# Mutating an antibody against archaeal SRP19

The surface this antibody covers on the archaeal signal recognition particle 19 kDa protein (SRP19) is mostly loop, with a little helix, and mixes basic and aromatic side chains. All structures and binding outcomes here are computed, not measured.

Target: MIPKSEGKVVVWPVYFDSRLPRSLGRKVPKSLAVENPRADEIAEVARELGLEPEIVRGKHYPSVWWEEYGGYVLVKKVAGKYQLLKLIAEKLVEKRRRSRE

Starting antibody Fv: VH: QVQLQQSGAELVRPGTSVKVSCKASGYTFTDFNIQWIKQRPGQGLEWIGVIKLLDDDSDYNANFKGKATLTADKSSSIVYMQLSSLTSDDSAVYFCARTSPASPRSFGYWGQGTTLTVSS VL: DVVMTQTPLSLPVSLGDQASISCSSSQSLLDSDGDNILHWYLQKPGQSPKLLIYKASNRDSGVPDRFSGSGSGTYFTLKISRVEAEDLGVYFCSQSLEDPFTFGGGTKLEIK

Predicted complex (target, then binder):
């Protein structure tokens, strides 16, 4: 059960996982996804975007229970959920690209 | 115990629409997605799409975009598939299915199937 | 879309025979974790498909050990060491690595 957070949006790492098909939880195109995303790095990019992230640890996305992502992230609802996911995804891809360089 | 109970057989005319149901029980309804699969006689199995109940979202096989629409009633734990603009090519058995944590990535639970016959 | 090709289309056997069914895919089914995202189902007449093997080689709960799966990448095999009457029906391979999920055309296991 996901706790209710007024003015917050639940962001699951699975939304950005390029290893998984959309039918198992990915919400962004593979071009905007990364392998094995982590709740900590999603929180980092959300903080850079001014979204006031909070990590909720020890939680698993139900349909991929066996995957360990480090929990989920609550972010400030400053736009529609899909717009927020796109912003986070673009920053996450950029962060991963910089780390490889 | 997990069960997926589908609605009964349908006999419909071309050009109409039909709505097939899949009632889930034995688990928390929003914890798992419901998949839909079509089986025409002698033509094997074709994945139609998925409704993602935790996220109120659906994804479709391109071959079924505009043909199938997946919805749900969370209060009754029922998933619906509506098929529109029916033709004889839509005559098939339709299954709902769900993954299982014990067998990751595969469909461990299936409904009994709903036979749709489209006749002039 | 990933194309799944099964052979043979029909496999007549006597009870007690070994049976072998092949499945190939138009692209590798290995995921980044090294798992083969390939599954086997049995559909008996008038019934829904039932999972036998998931991720190429893992038997589902309650599936007898006479069923075994093997293979990697683009080529996979399901073997039944000693066919029993309850094993008769149509076998399907399936991939769930990529959307849309796709199935092989089926192999009918039947008595000679």
């Amino acid at each position: 059960m996901i706790p209710k957070s007024e003015g917050k949006v639940v962001v699951w790492p699975v939304y950005f996982d390029s290893r998984l098909p959309r039918s198992l939880g990915r919400k962004v195109p593979k071009s905007l996804a990364v392998e094995n995303p982590r709740a900590d790095e999603i929180a980092e990019v959300a903080r850079e975007l001014g979204l006031e992230p909070e990590i909720v640890r020890g939680k698993h996305y139900p349909s991929v229970w066996w995957e360990e992502y480090g929990g989920y992230v609550l972010v400030k609802k400053v736009a529609g959920k899909y717009q927020l996911l796109k912003l986070i995804a673009e920053k996450l891809v950029e962060k991963r690209r910089r780390s490889r360089e | 115990q997990v069960q997926l109970q589908q609605s009964g057989a349908e006999l419909v005319r071309p050009g109409t629409s039909v709505k097939v149901s899949c009632k889930a029980s034995g688990y928390t309804f929003t914890d798992f997605n419901i998949q839909w699969i079509k089986q025409r006689p002698g033509q094997g199995l074709e994945w139609i799409g998925v409704i993602k109940l935790l996220d109120d979202d659906s994804d479709y096989n391109a071959n079924f975009k505009g043909k199938a629409t997946l919805t749900a009633d969370k209060s009754s734990s029922i998933v619906y598939m509506q098929l529109s603009s029916l033709t004889s090519d839509d005559s098939a058995v339709y299954f709902c299915a769900r993954t299982s944590p014990a067998s990751p990535r595969s469909f461990g639970y299936w409904g009994q199937g709903t036979t749709l016959t489209v006749s002039s | 879309d990933v194309v799944m090709t099964q052979t043979p289309l029909s496999l007549p056997v006597s009870l007690g025979d070994q049976a072998s069914i092949s499945c190939s895919s138009s692209q590798s089914l290995l995921d980044s974790d090294g798992d083969n995202i390939l599954h086997w189902y049995l559909q008996k007449p008038g019934q829904s498909p039932k999972l036998l093997i998931y991720k190429a080689s893992n038997r589902d709960s309650g599936v007898p050990d006479r069923f075994s799966g093997s293979g990697s990448g683009t080529y996979f095999t399901l073997k039944i060491s000693r066919v029993e009457a309850e094993d008769l029906g149509v076998y399907f391979c399936s991939q769930s690595l990529e959307d849309p999920f796709t199935f092989g055309g089926g192999t009918k296991l039947e008595i000679k």

Numbering runs sequentially along each chain, and antibody residues are labelled heavy or light. Each design mutates the incumbent, the best design so far, and is compared with it.

## Heavy N33L + T99S + P104H

Q: Heavy Asn33 hydrogen-bonds to the target's Ser23 backbone, heavy Thr99 has no consistent contact, and heavy Pro104 rests on target Trp66. Which way does predicted affinity move with these mutations?

A: Sharply downward, so the starting antibody stays. No reliable binding pose emerges, and the blame cannot be pinned on one mutation.

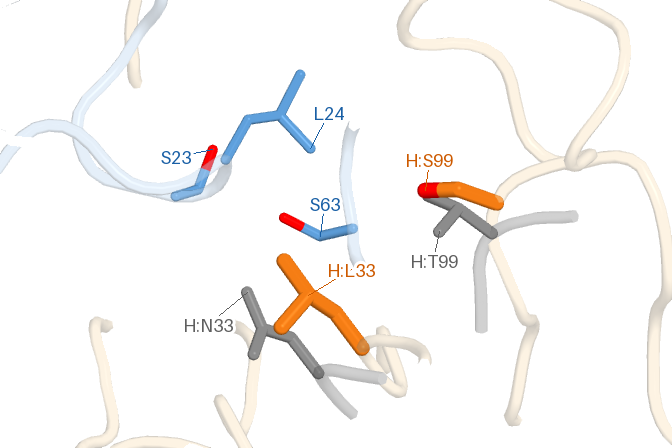
Heavy N33L + T99S near target Ser23, Leu24 and Ser63, with old side chains gray, new ones orange and target residues blue. In every panel, a dashed line is a polar contact in that particular model; only those that persist from model to model count as bonds in the text.

## Heavy D31I + V50Y

Q: Heavy Asp31 lies against target Pro62, and heavy Val50 against target Ser23. Should this pair be avoided?

A: Yes, predicted binding drops steeply, and the pair is discarded. The model cannot place the antibody confidently. Tyrosine may crowd target Ser23, though neither mutation is tested alone.

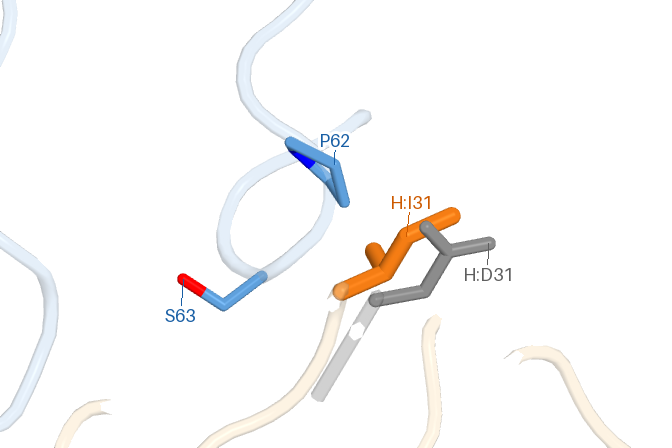
Heavy D31I, overlaid on the earlier pose, near target Pro62 and Ser63.

## Heavy N33D + light D33W

Q: Heavy Asn33 bonds to the target's Ser23 backbone. Light Asp33 forms a salt bridge with target Arg19 but sits near the like-charged target Glu67. Gain, loss or no change?

A: Essentially no predicted change, so the incumbent holds. Heavy Asp33 only grazes target Pro62 and Ser63, while light Trp33 lies against target Arg19 and Glu67. New packing and relief from repulsion may offset the lost bonds.

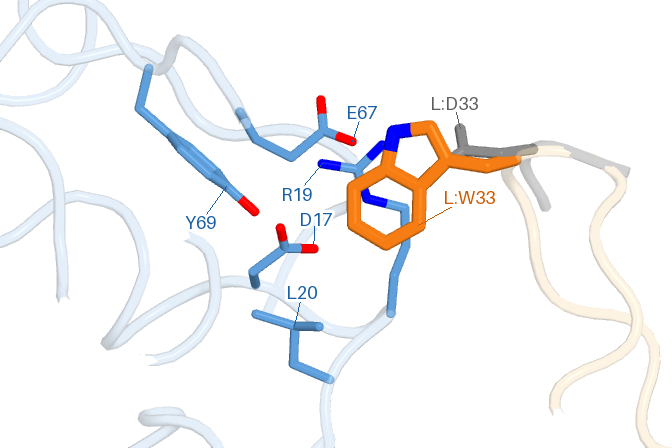
Light D33W with target Arg19, Leu20 and Glu67.

## Heavy N33T + D55S

Q: Heavy Asn33 holds the target's Ser23 backbone, while heavy Asp55 hydrogen-bonds to target Tyr15 and Tyr61 and touches target Lys27. What happens to binding if we go with threonine and serine?

A: Predicted binding gets much weaker, and both are dropped. No trustworthy pose remains. Serine is short and uncharged, so it plausibly cannot take over the aspartate's bonds, although N33T may contribute too.

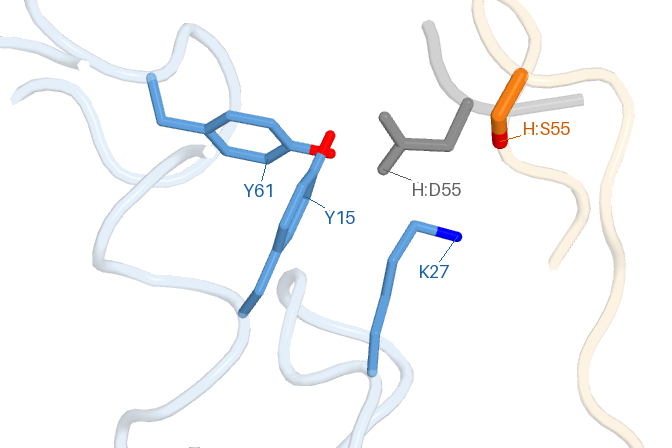
Heavy D55S, superimposed on the earlier pose, with target Tyr15, Lys27 and Tyr61.

## Heavy D57N + light D99E

Q: Heavy Asp57 pairs with target Lys27. Light Asp99 touches target Pro21 and hydrogen-bonds to target Ser23 and the Arg22 backbone. Should these mutations go into affinity maturation?

A: No, they seem to undermine predicted binding severely. The pose becomes uncertain. One removes a charge and the other lengthens a hydrogen-bonding side chain, and either could be responsible.

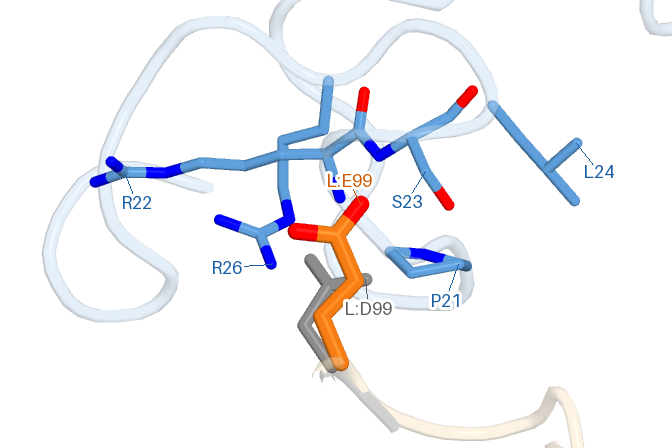
Light D99E, placed on the earlier pose, beside target Pro21, Arg22, Ser23 and Arg26.

## Heavy K52F

Q: Heavy Lys52 hydrogen-bonds to the target's Arg22 backbone. Which direction does predicted affinity move with phenylalanine?

A: Upward, making this the new incumbent. Heavy Phe52 settles against target Ser23 and Gly25. Light Asp99 gains a salt bridge to target Arg26 and a bond to the Ser23 backbone, and light Phe101 reaches target Leu24. A flat, neutral ring probably suits these small residues better than a positive charge in so basic a neighborhood.

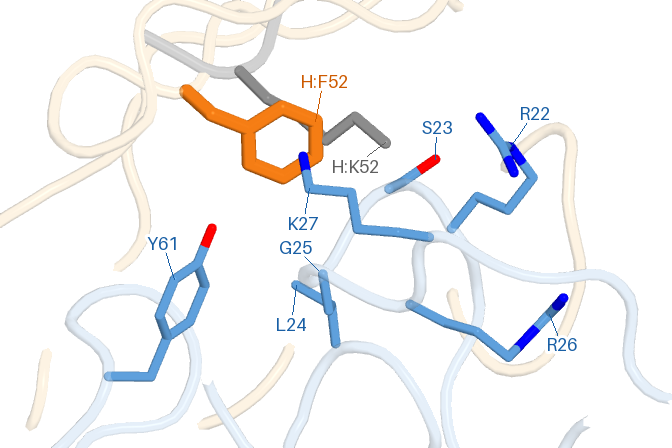
Heavy K52F beside the target stretch from Arg22 to Lys27.

## Heavy D55N + R105K

Q: Heavy Asp55 bonds to target Tyr15 and Tyr61 and now forms a salt bridge with target Lys27. Heavy Arg105 contacts target Leu24 and Trp66. Should these substitutions be avoided?

A: Yes, predicted binding drops, and the incumbent stays. Heavy Asn55 keeps only the bond to target Tyr15, and heavy Lys105 touches only target Leu24. Both conservative swaps shed contacts, so both may cost something.

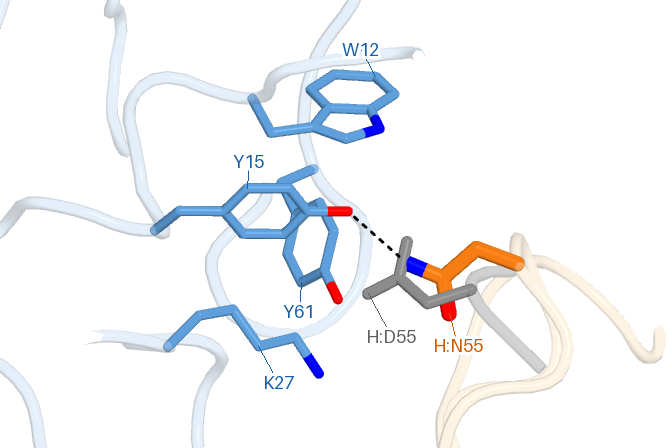
Heavy D55N with target Tyr15, Lys27 and Tyr61.

## Heavy R105W

Q: Heavy Arg105 lies against target Leu24 and Trp66. Gain, loss or no change from tryptophan?

A: A predicted loss, so it is set aside. Heavy Trp105 touches the same residues, but light Asp99 loses its salt bridge to target Arg26, and light Phe101 leaves target Leu24. In this setting the ring may disturb its neighbors without adding contacts.

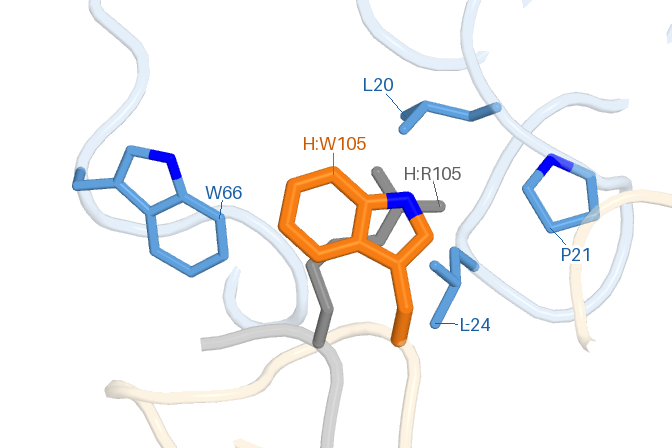
Heavy R105W with target Leu20, Pro21, Leu24 and Trp66.

## Heavy Q35Y + T99I

Q: Heavy Gln35 just brushes target Ser23, and heavy Thr99 has no lasting contact. What happens to binding with this pair?

A: It is predicted to improve, and both mutations carry forward. Heavy Tyr35 packs against target Ser23 and hydrogen-bonds to its backbone, while heavy Ile99 skims target Leu24 and Ser63. The light Asp99 bridge to target Arg26 is lost. Tyrosine's longer reach is a plausible explanation, but its effect is not isolated.

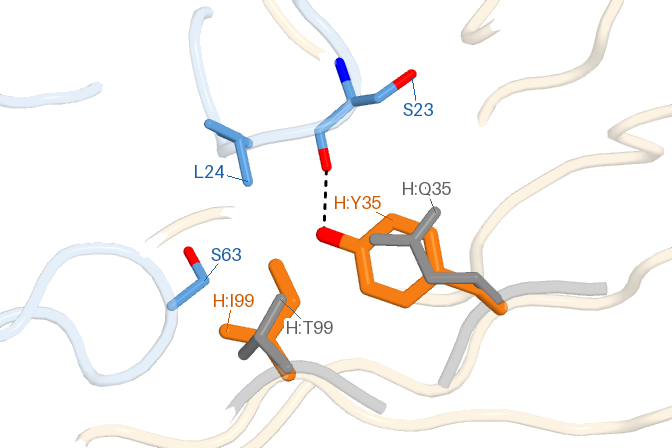
Heavy Q35Y + T99I with target Ser23, Leu24 and Ser63.

## Heavy Y35W + D59T

Q: Heavy Tyr35 grips target Ser23, and heavy Asp59 leans on target Arg22. Do these mutations belong in affinity maturation?

A: They are optional: predicted binding seems unaffected, and the incumbent remains. Heavy Trp35 trades target Ser23 for Leu24 and Ser63, while heavy Thr59 hardly reaches target Arg22. New contacts, including heavy Asp57 with target Tyr82 and heavy Ile99 with target Trp66, may balance the losses.

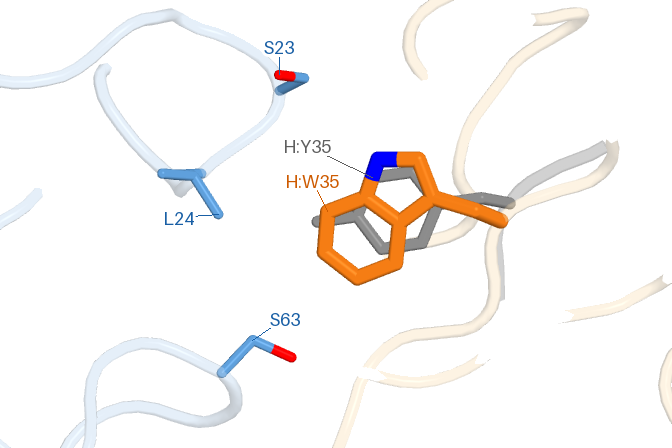
Heavy Y35W with target Ser23, Leu24 and Ser63.

## Heavy R105W + light D31H

Q: Heavy Arg105 still contacts target Leu24 and Trp66, while light Asp31 has no stable partner. Which way does predicted affinity move?

A: Upward, and this design becomes the incumbent. Heavy Trp105 now covers target Leu20 and Pro21 as well as Leu24 and Trp66. Light His31 packs against target Arg19 and bonds to its backbone, while light Asp33 loses its salt bridge there. Since R105W alone fared worse earlier, the gain may come from the histidine, or from a better tryptophan fit alongside it or the inherited heavy Q35Y + T99I.

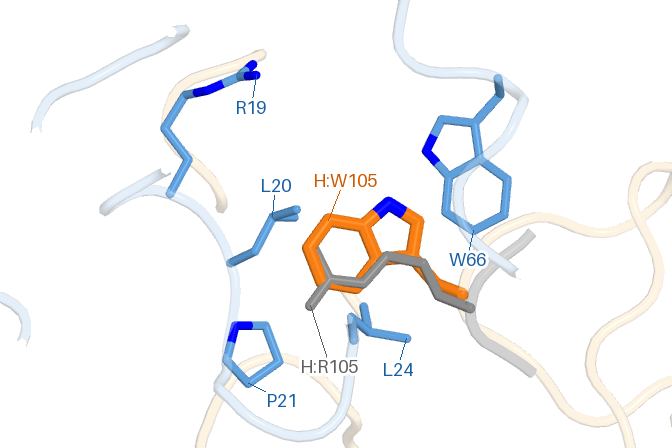
Heavy R105W with target Arg19, Leu20, Pro21, Leu24 and Trp66.

## Heavy D31W + D57E + I99E

Q: Heavy Asp31 grazes target Pro62 and Ser63, heavy Asp57 pairs with target Lys27, and heavy Ile99 now touches target Trp66. Should this trio be avoided?

A: Yes, predicted binding falls, and none is kept. Heavy Trp31 meets target Pro62, and heavy Glu57 preserves the salt bridge. Heavy Glu99 swaps target Trp66 for Ser63, and heavy Trp47 loses target Ser23. An unpaired charge in a greasy spot is one possible cause.

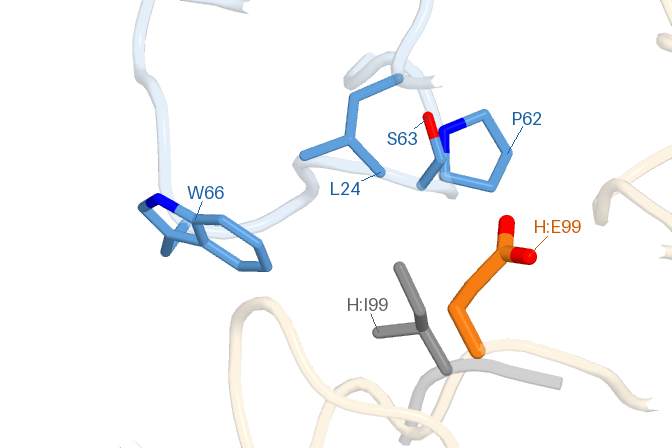
Heavy I99E with target Leu24, Pro62, Ser63 and Trp66.

## Heavy D31S + F32D + light F101D

Q: Heavy Asp31 skims target Pro62 and Ser63, heavy Phe32 rests on target Trp65, and light Phe101 covers target Pro21, Ser23 and Leu24. Gain, loss or no change?

A: A predicted gain, and all three join the incumbent. Heavy Ser31 and light Asp101 only brush target Pro62 and Ser23 respectively, and heavy Asp32 has no steady partner. Heavy Asp59 picks up target Arg22, but more packing is lost than gained, so the contacts don't explain the result. Added negative charge may suit this basic surface.

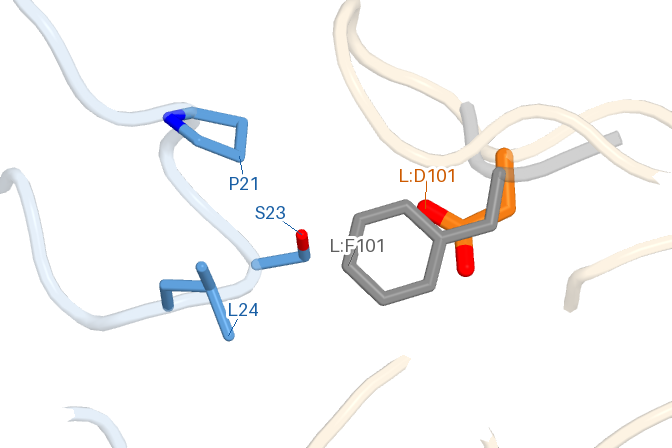
Light F101D with target Pro21, Ser23 and Leu24.

## Heavy V50R + D57M

Q: Heavy Val50 now only grazes target Ser23, and heavy Asp57 holds its salt bridge to target Lys27. What happens to binding with arginine and methionine?

A: Predicted binding gets far weaker, and the incumbent stands. Heavy Arg50 bonds to target Tyr61 but sits close to the positive target Lys27. Heavy Met57 packs against target Lys27, Lys81, Tyr82 and Leu85, while heavy Tyr35 and Phe52 lose their packing on target Ser23. Trading attraction for repulsion probably outweighs the new contacts.

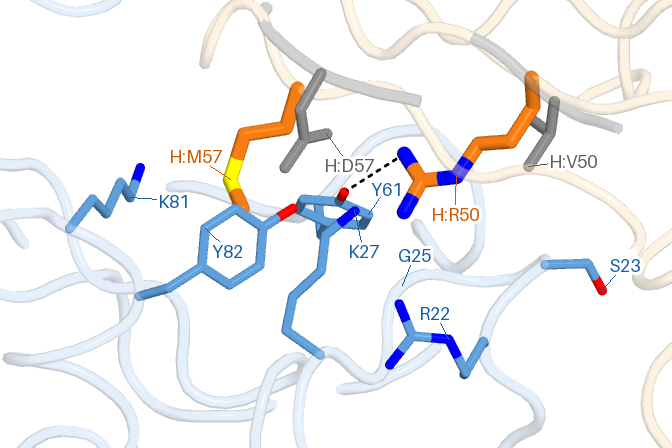
Heavy V50R + D57M with target Ser23, Lys27, Tyr61, Lys81 and Tyr82.

## Heavy P104Y + light L97I

Q: Heavy Pro104 sits against target Trp66, and light Leu97 just reaches target Pro21. Should this pair go into affinity maturation?

A: No, it seems to weaken predicted binding and is left out. Heavy Tyr104 touches target Trp65 and Trp66, and light Ile97 still only brushes target Pro21. The contacts offer no clear explanation, though proline's rigidity may help shape the loop.

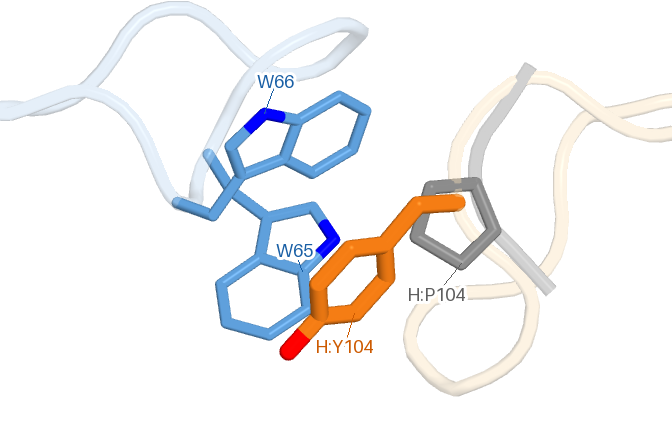
Heavy P104Y with target Trp65 and Trp66.

## The resulting antibody

The best design carries heavy D31S + F32D + Q35Y + K52F + T99I + R105W and light D31H + F101D. It is predicted to bind far better than the starting antibody, with a confidently modelled interface.

Final sequence: VH: QVQLQQSGAELVRPGTSVKVSCKASGYTFTSDNIYWIKQRPGQGLEWIGVIFLLDDDSDYNANFKGKATLTADKSSSIVYMQLSSLTSDDSAVYFCARISPASPWSFGYWGQGTTLTVSS VL: DVVMTQTPLSLPVSLGDQASISCSSSQSLLHSDGDNILHWYLQKPGQSPKLLIYKASNRDSGVPDRFSGSGSGTYFTLKISRVEAEDLGVYFCSQSLEDPDTFGGGTKLEIK

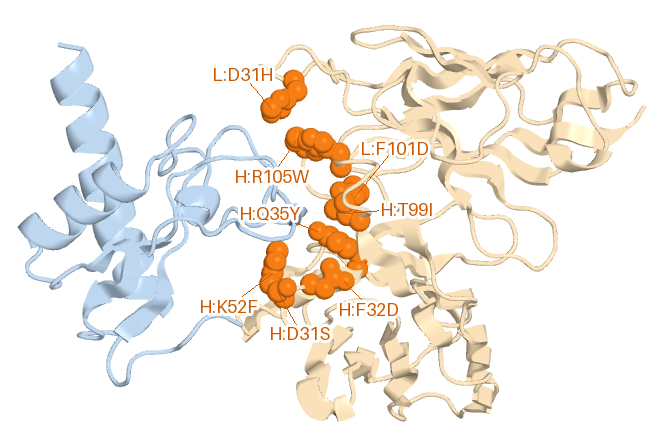
The final complex, with the target pale blue, the antibody pale orange and side chains that differ from the start as orange spheres.

## What this target wants

The predictions favor aromatic side chains around target Ser23 and Gly25: heavy Trp47, Tyr35 and Phe52. Only Phe52 shows a predicted benefit when introduced alone. Heavy Trp105 covers target Leu20, Pro21 and Leu24, although its value appears to depend on context. Heavy Leu54 packs against target Ile2, Trp12, Tyr61 and Pro62, and heavy Pro101 and Pro104 meet target Trp65 and Trp66.

They also favor acids facing the target's basic residues. Heavy Asp55 and Asp57 pair with target Lys27, heavy Asp59 with target Arg22, light Glu98 with target Lys30, and light Asp99 with target Arg26. Hydrogen bonds add to this, from heavy Asp55 to target Tyr15 and Tyr61, heavy Asn33 to target Ser63, and light His31 and Asp99 to the target backbone.

The predictions disfavor designs that neutralize heavy Asp55 or Asp57, lengthen light Asp99, put bulk or positive charge at heavy position 50, charge heavy position 99, or replace heavy Pro104. Each of those changes comes bundled with others, so treat them as cautions rather than isolated effects.